# Side-chain chemistry at a nanobody interface with an archaeal MPN domain protein

A surface that mixes small residues, hydrophobic side chains and charged groups poses a chemical problem: a binder must cover the nonpolar parts closely while leaving polar atoms either solvated or paired. The site examined here, formed by helices and loops of an archaeal MPN domain-containing protein, was of this kind. None of the nanobodies was made or assayed, and all structures and binding effects were computed.

Target sequence: MRVAGFKGLKTERQRRRERSRKGDLPVTAIRRSVLELIMAAARENYPNEWSGQLRAREGVIHEITMLPGTLQGRDSALVNLWMLPIDFSVVGSVHSHPSGNFSPSGADLVFFEKFGSVHIIVGRPYNLRTWQAYDHNGEPMVLEIVD

Starting nanobody: EVQLLESGGGEVQPGGSLRLSCAASGFTVSDYFMSWYRQAPGKQREWVSTISPSGRTHYAESVKGRFTISRDNAKNTLYLQMSSLRAEDTAVYYCAAYRLDDDDDDGFGPKLIEYWGQGTLVTVKP

Predicted structure:
Amino acid sequence: MRVAGFKGLKTERQRRRERSRKGDLPVTAIRRSVLELIMAAARENYPNEWSGQLRAREGVIHEITMLPGTLQGRDSALVNLWMLPIDFSVVGSVHSHPSGNFSPSGADLVFFEKFGSVHIIVGRPYNLRTWQAYDHNGEPMVLEIVD
Amino acid sequence: EVQLLESGGGEVQPGGSLRLSCAASGFTVSDYFMSWYRQAPGKQREWVSTISPSGRTHYAESVKGRFTISRDNAKNTLYLQMSSLRAEDTAVYYCAAYRLDDDDDDGFGPKLIEYWGQGTLVTVKP
Repeated sequence: MRVAGFKGLKTERQRRRERSRKGDLPVTAIRRSVLELIMAAARENYPNEWSGQLRAREGVIHEITMLPGTLQGRDSALVNLWMLPIDFSVVGSVHSHPSGNFSPSGADLVFFEKFGSVHIIVGRPYNLRTWQAYDHNGEPMVLEIVD
Repeated sequence: EVQLLESGGGEVQPGGSLRLSCAASGFTVSDYFMSWYRQAPGKQREWVSTISPSGRTHYAESVKGRFTISRDNAKNTLYLQMSSLRAEDTAVYYCAAYRLDDDDDDGFGPKLIEYWGQGTLVTVKP
């Protein structure tokens, strides 16, 4: 275990994350079909956590990129999102809490600060009422569901 | 050497109060997301509260309004003030510290640095 870090240095991934958070339009909405896909994926992976990247166009989340299955511990799965392709359309993350609690954990909050501007947590029973969006500070935010 | 050392646990009556402390060494608490977790006998560990490096606080719904997380940067110590304690708050309480190490030299992106204390027992009498 190491305690280390370079203050002030930025990776290309950090620069992409910053650009994503500062994207052309704020994210205000999510397609119903995407949210339904998220819930279906969460149900298929229960009791395991799963996670994915959120992709937006013109302020609307319209696509997700899912990680292949997760191993253990819900906190470690989110950092694996860095291994997927990241471009301008990536705006944030989504992951499931099998416990049904939509509140971010300590590890979630660390991740939210660094990976995009919008983050969704879904929980059991995985329907359109059992989720919450958060900004990069971990504060609740509103996303309109659009068709 | 990194250490997180919890203290302040003990027995308390329902409705009572306790303050937990977590003394940190080997790192600066204000550079980390500092968290409290708890684990009741026979249950999974559950998140309780987090304070971010900027000072933002977050709480699990089950403890909002009853627990307050804080830190003293001069003493490098994290606190959890617990009030209106209930039997369901009985658990071992753990301090945890989180940071992303985002060095750009390994090509695999940032790694989660995670430290844990050994825990302190809180018992709320029936």

Residues were numbered sequentially along each chain, rather than by an antibody scheme. In the starting model, binder residues F33 (CDR1), T50 and H58 (CDR2), and Y98 and L100 (CDR3) lay along the target helix spanning G106 to K114. In the framework, Y37 hydrogen-bonded to the backbone of target G106, and W47 covered target S103, P104 and S105. Binder R56 formed a salt bridge with target E139, and binder P110 rested on target W82. Each mutant was built on, and compared with, the current lead, initially this design.

## 1. D103P/P110F

The D103P/P110F mutant was predicted to bind worse and was dropped. In CDR3, position 103 exchanged glancing contact with target G5 and F6 for an equally faint one with R13, while F110 met target W82 as the proline had. The binder shifted on the target. Adding one proline and removing another may have reshaped the loop, but neither mutation was examined alone.

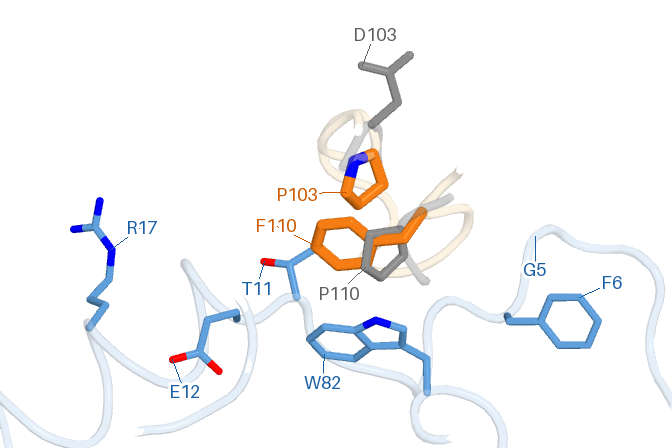
D103P/P110F near target G5, F6, R17 and W82, with old side chains in gray, new ones in orange and target residues in blue. Here and below, any dashes link polar atoms that lie close in one sampled model; a bond that most other predictions lack is treated as absent in the text.

## 2. F33G/P110S

F33G/P110S was predicted to disfavor complex formation strongly. Binder F33 had covered target L109, V110 and E113, and P110 had lain against target W82; the mutant could not be placed reliably. Lost nonpolar surface and greater loop flexibility were plausible causes, although the share of each mutation was unknown.

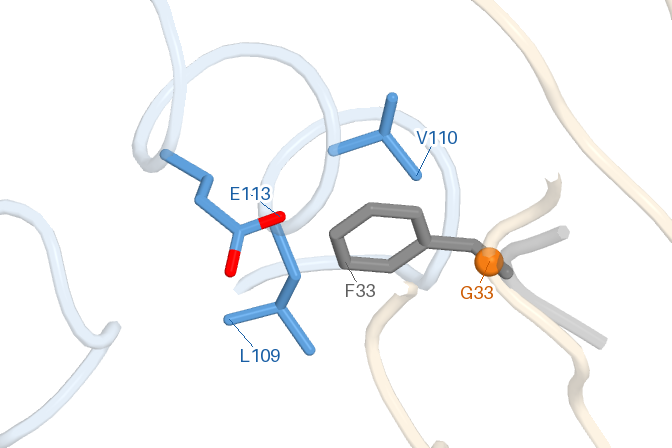
F33G beside target L109, V110 and E113.

## 3. D102L/Y115D

Evaluation of D102L/Y115D predicted a far looser binder than the current lead. In CDR3, D102 had only grazed target T11, Q14 and R17, and Y115 had made no persistent contact. No dependable model of the mutant complex emerged, a result these sparse contacts did not explain.

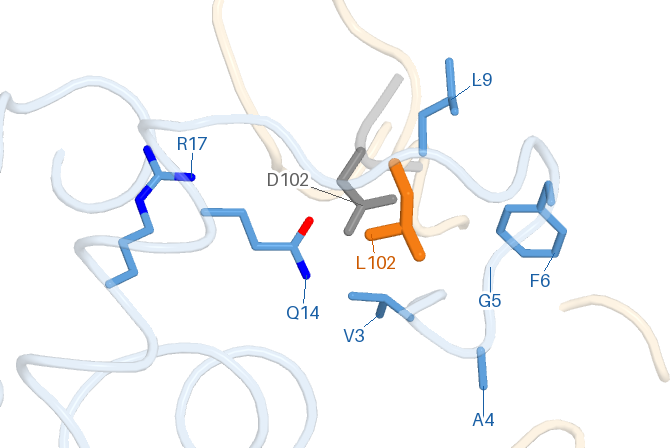
D102L with nearby target residues, including F6, Q14 and R17.

## 4. S52Q/H58N

Checked in silico, S52Q/H58N looked like an upgrade, and it became the current lead. In CDR2, S52 had lacked a stable partner, whereas the longer Q52 hydrogen-bonded to the backbone of target N137. H58 had lain against target L109 and G138; N58 kept L109 and hydrogen-bonded to the N137 backbone and to E139.

The binder moved, bringing its W47 onto target L109 and its L112 onto target A107. Binder T50 left target G106, and binder R56 lost its salt bridge to target E139. Amides can both donate and accept hydrogen bonds, which probably suited this target loop, but the credit belonged to the pair.

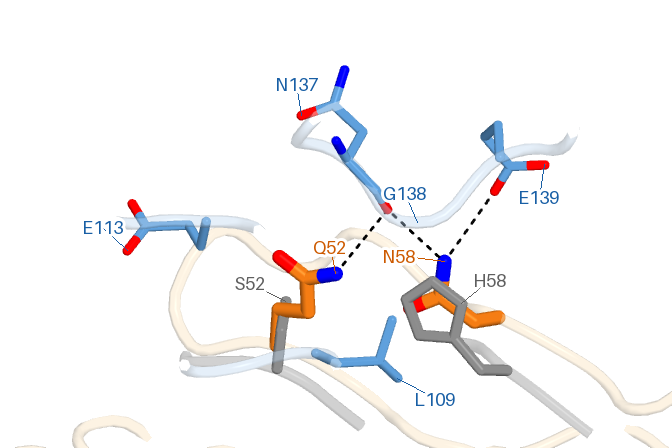
S52Q/H58N beside target L109, N137, G138 and E139.

## 5. L112I

With L112I, affinity was expected to increase, and the mutation was carried forward with S52Q/H58N. Leucine at this CDR3 position had contacted target A107 and V110. Isoleucine retained both and also reached target V79, although binder L100 lost contact with target V110. Because the two side chains are isomers, the gain probably reflected a better fit of shape to this hydrophobic patch.

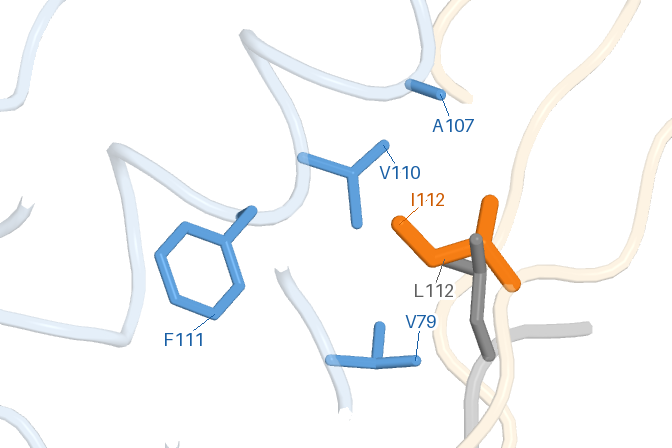
L112I among target V79, A107, V110 and F111.

## 6. V29I/Q52E

With V29I/Q52E, the modelled hold on the target loosened greatly. No reliable binding geometry was found. Binder V29, in CDR1, had made no lasting contact, while Q52 had bonded to the backbone of target N137. Glutamate lacks the amide's hydrogen-bond donor and would add negative charge near an acidic part of the site, though an effect of V29I on CDR1 could not be excluded.

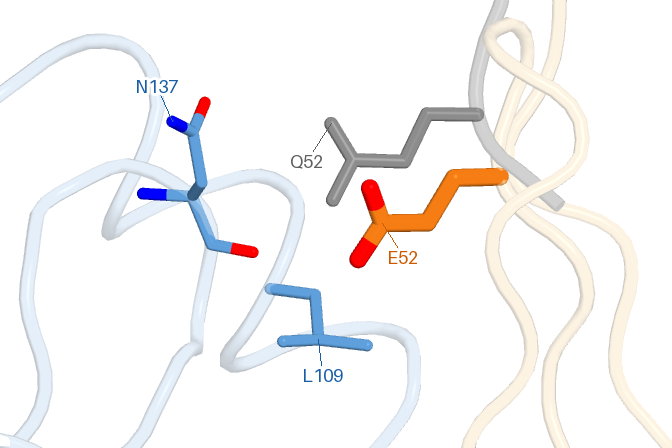
Q52E beside target L109 and N137.

## 7. L100K

The L100K mutant was predicted to bind far worse and was discarded. In the current lead, this CDR3 leucine lay against target W82 and K114. Lysine kept only K114, and a new contact between binder F108 and target M83 evidently did not compensate. The likely costs were lost packing on the tryptophan and a positive charge placed beside another.

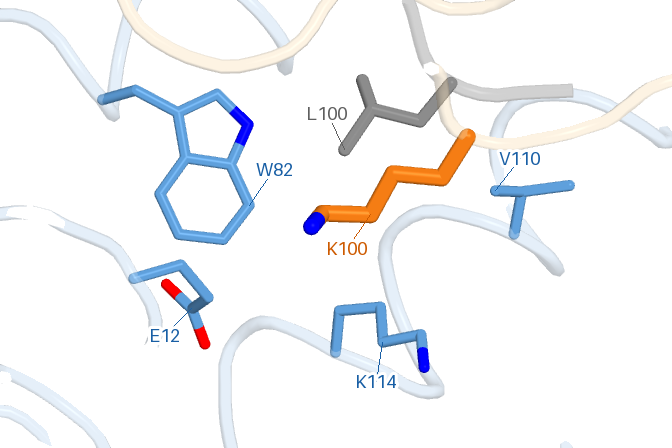
L100K near target W82, V110 and K114.

## 8. Y98L/I112Y

Y98L/I112Y was computed to disfavor complex formation. In CDR3, Y98 had covered target G106 and A107, but L98 reached only G106. Y112 retained target A107 while losing V79 and V110. The binder was displaced, and its N58 no longer bonded to target E139. Both replacements appeared to fit less well, but their effects could not be separated.

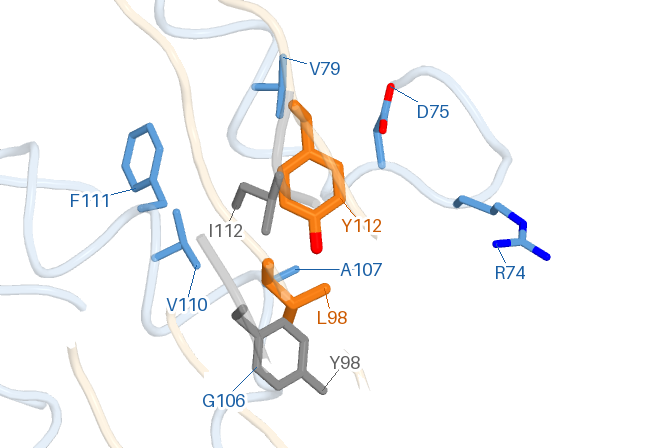
Y98L/I112Y near target V79, G106, A107 and V110.

## 9. Y98M

On evaluation, Y98M was predicted to bind about as tightly as the current lead, which was retained. Methionine covered target G106 and A107 as tyrosine had, suggesting that neither the ring nor its hydroxyl was essential. A salt bridge appeared between binder D105 and target K7 without evident net benefit.

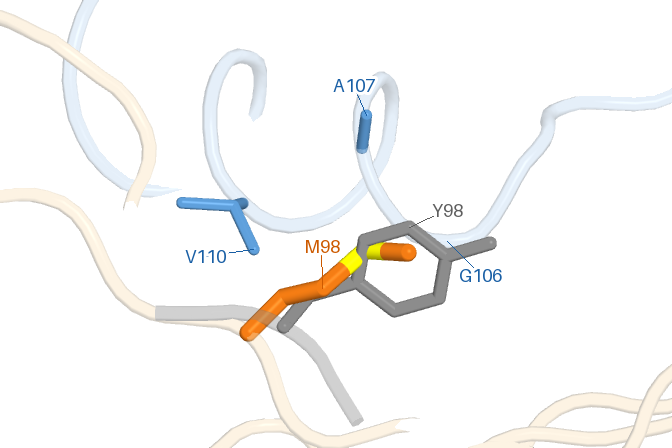
Y98M beside target G106, A107 and V110.

## 10. F33H/Y98T

In silico, F33H/Y98T looked like a downgrade. H33 preserved the phenylalanine's contacts with target L109 and V110 and replaced packing on E113 with a hydrogen bond. T98 touched target A107 and V110 instead of G106 and A107, and binder I112 lost target A107. The new hydrogen bond may not have repaid the altered packing, but neither mutation could be blamed alone.

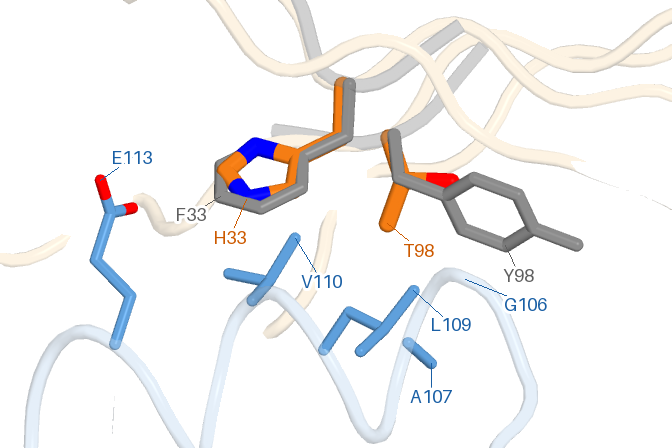
F33H/Y98T with target G106, A107, L109, V110 and E113.

## 11. I112W

Following I112W, affinity was expected to fall sharply. Tryptophan still contacted target V79, A107 and V110, and binder Y37 gained target S105, but the hydrogen bond from binder N58 to target E139 disappeared. The bulky indole may have strained the wider interface, although the contacts alone did not explain so large a decline.

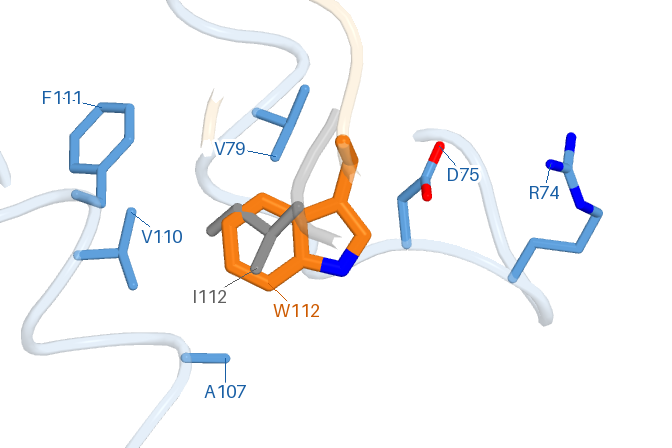
I112W among target V79, A107, V110 and F111.

## 12. I112A

With I112A, the binder's predicted grip weakened greatly. Alanine maintained none of the isoleucine's contacts with target V79, A107 and V110. The binder settled differently, with its L100 regaining target V110. A methyl group was probably too short to reach the patch, which together with I112W suggested a narrow tolerance for size.

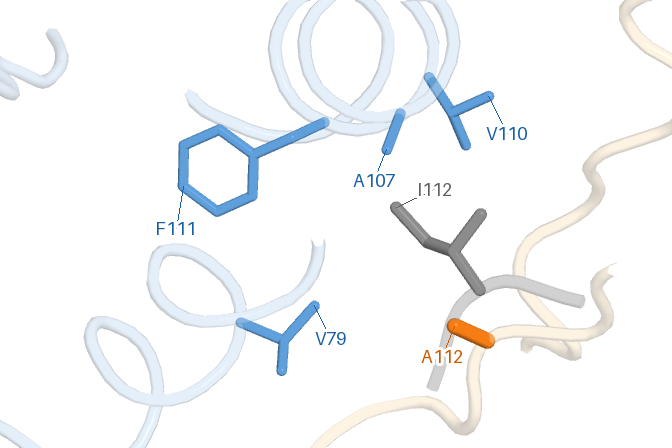
I112A with target V79, A107, V110 and F111.

## 13. Y98I

The Y98I mutant was predicted to bind worse and was set aside. Isoleucine kept target G106 but exchanged A107 for V110, and binder I112 also lost target A107. The same loss had accompanied T98, so branching at the β-carbon of residue 98 may have disturbed the neighboring packing in a way that tyrosine and methionine did not.

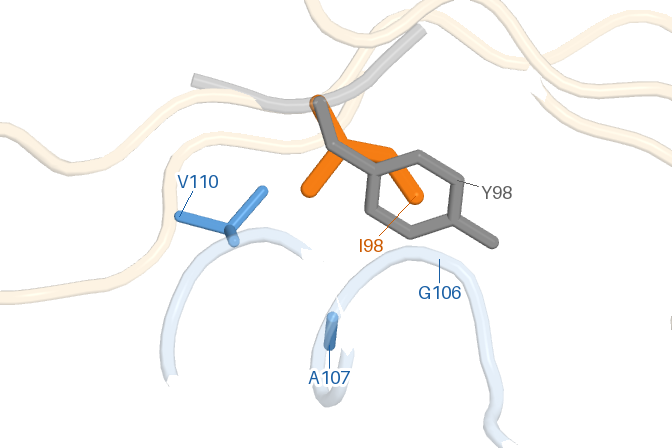
Y98I beside target G106, A107 and V110.

## 14. Q52R

Q52R was predicted to leave complex formation essentially unaffected and was not adopted. Arginine preserved the glutamine's hydrogen bond to the backbone of target N137, lay against that residue and added a salt bridge to target E113. The cost of desolvating and ordering a long, charged side chain may have cancelled these gains.

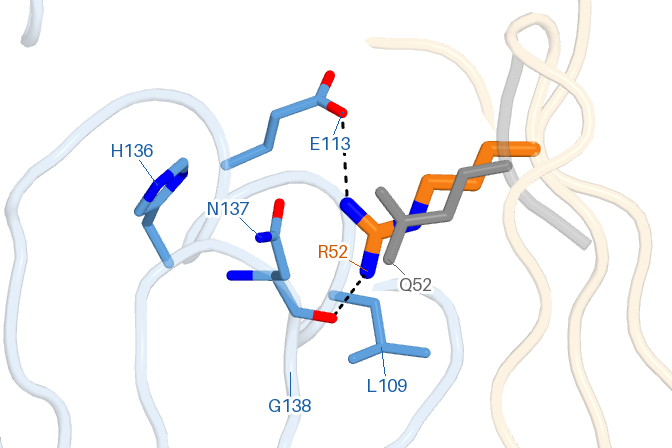
Q52R near target L109, E113 and N137.

## 15. T50M/G107N

Assessment of T50M/G107N predicted a much looser binder than the current lead. Binder T50, in CDR2, had rested on target L109, while G107, in CDR3, had no consistent partner. The mutant yielded no trustworthy complex. Methionine may have crowded the target helix, although asparagine could also have changed the conformation of CDR3.

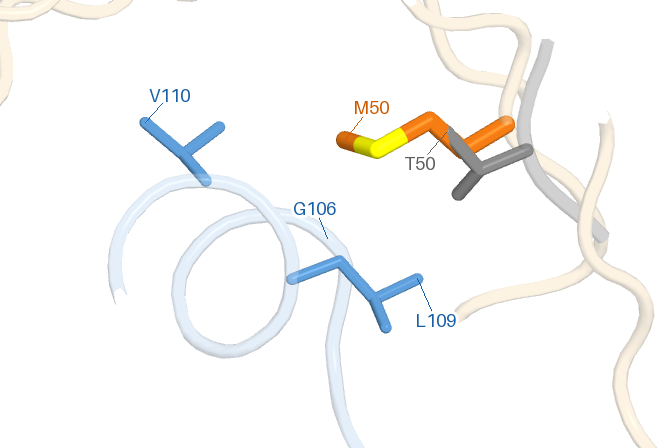
T50M beside target G106, L109 and V110.

## 16. G107S

In the computed comparison, G107S looked about neutral, and glycine was retained. Neither residue engaged the target steadily from this CDR3 position. Glycine therefore seemed dispensable, which pointed toward T50M in the preceding mutant without establishing that asparagine was harmless.

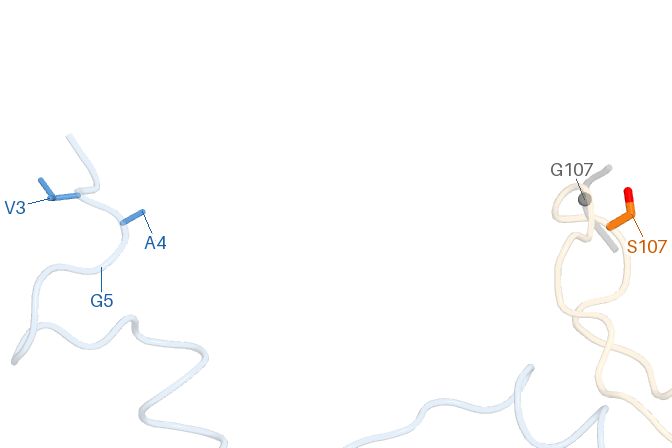
G107S with target V3, A4 and G5.

## The final design and the preferences of the site

The best design overall was S52Q/H58N/L112I. It was predicted to bind better than the starting nanobody, and its interface was modelled with confidence.

Final nanobody: EVQLLESGGGEVQPGGSLRLSCAASGFTVSDYFMSWYRQAPGKQREWVSTIQPSGRTNYAESVKGRFTISRDNAKNTLYLQMSSLRAEDTAVYYCAAYRLDDDDDDGFGPKIIEYWGQGTLVTVKP

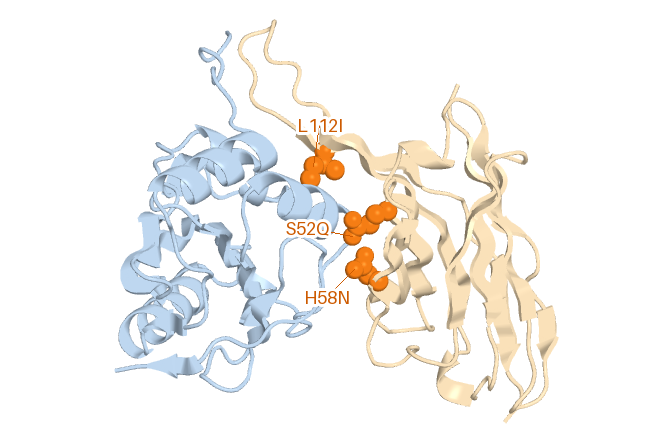
The whole final complex, with the target in pale blue, the binder in pale orange and the side chains changed by S52Q/H58N/L112I as orange spheres.

The predictions favored closely fitted nonpolar packing on the target's helices. The clearest preferences were for isoleucine at binder position 112, against target V79, A107 and V110, and for leucine over lysine at position 100, beside target W82 and K114. Binder position 98 was best served by tyrosine or methionine, each spanning target G106 and A107. Binder F33, Y37, W47, T50 and P110 extended this face, although none was varied alone.

At the target loop from N137 to E139, the predictions favored side chains able to donate hydrogen bonds: glutamine or arginine at binder position 52, together with asparagine at 58. Additional salt bridges brought no clear advantage. The models argued against a very small or very bulky residue at binder position 112, β-branching at 98 and positive charge at 100. Less certainly, because the evidence came from double mutants, they also discouraged an acid at 52, a longer side chain at 50 and replacement of F33 or P110.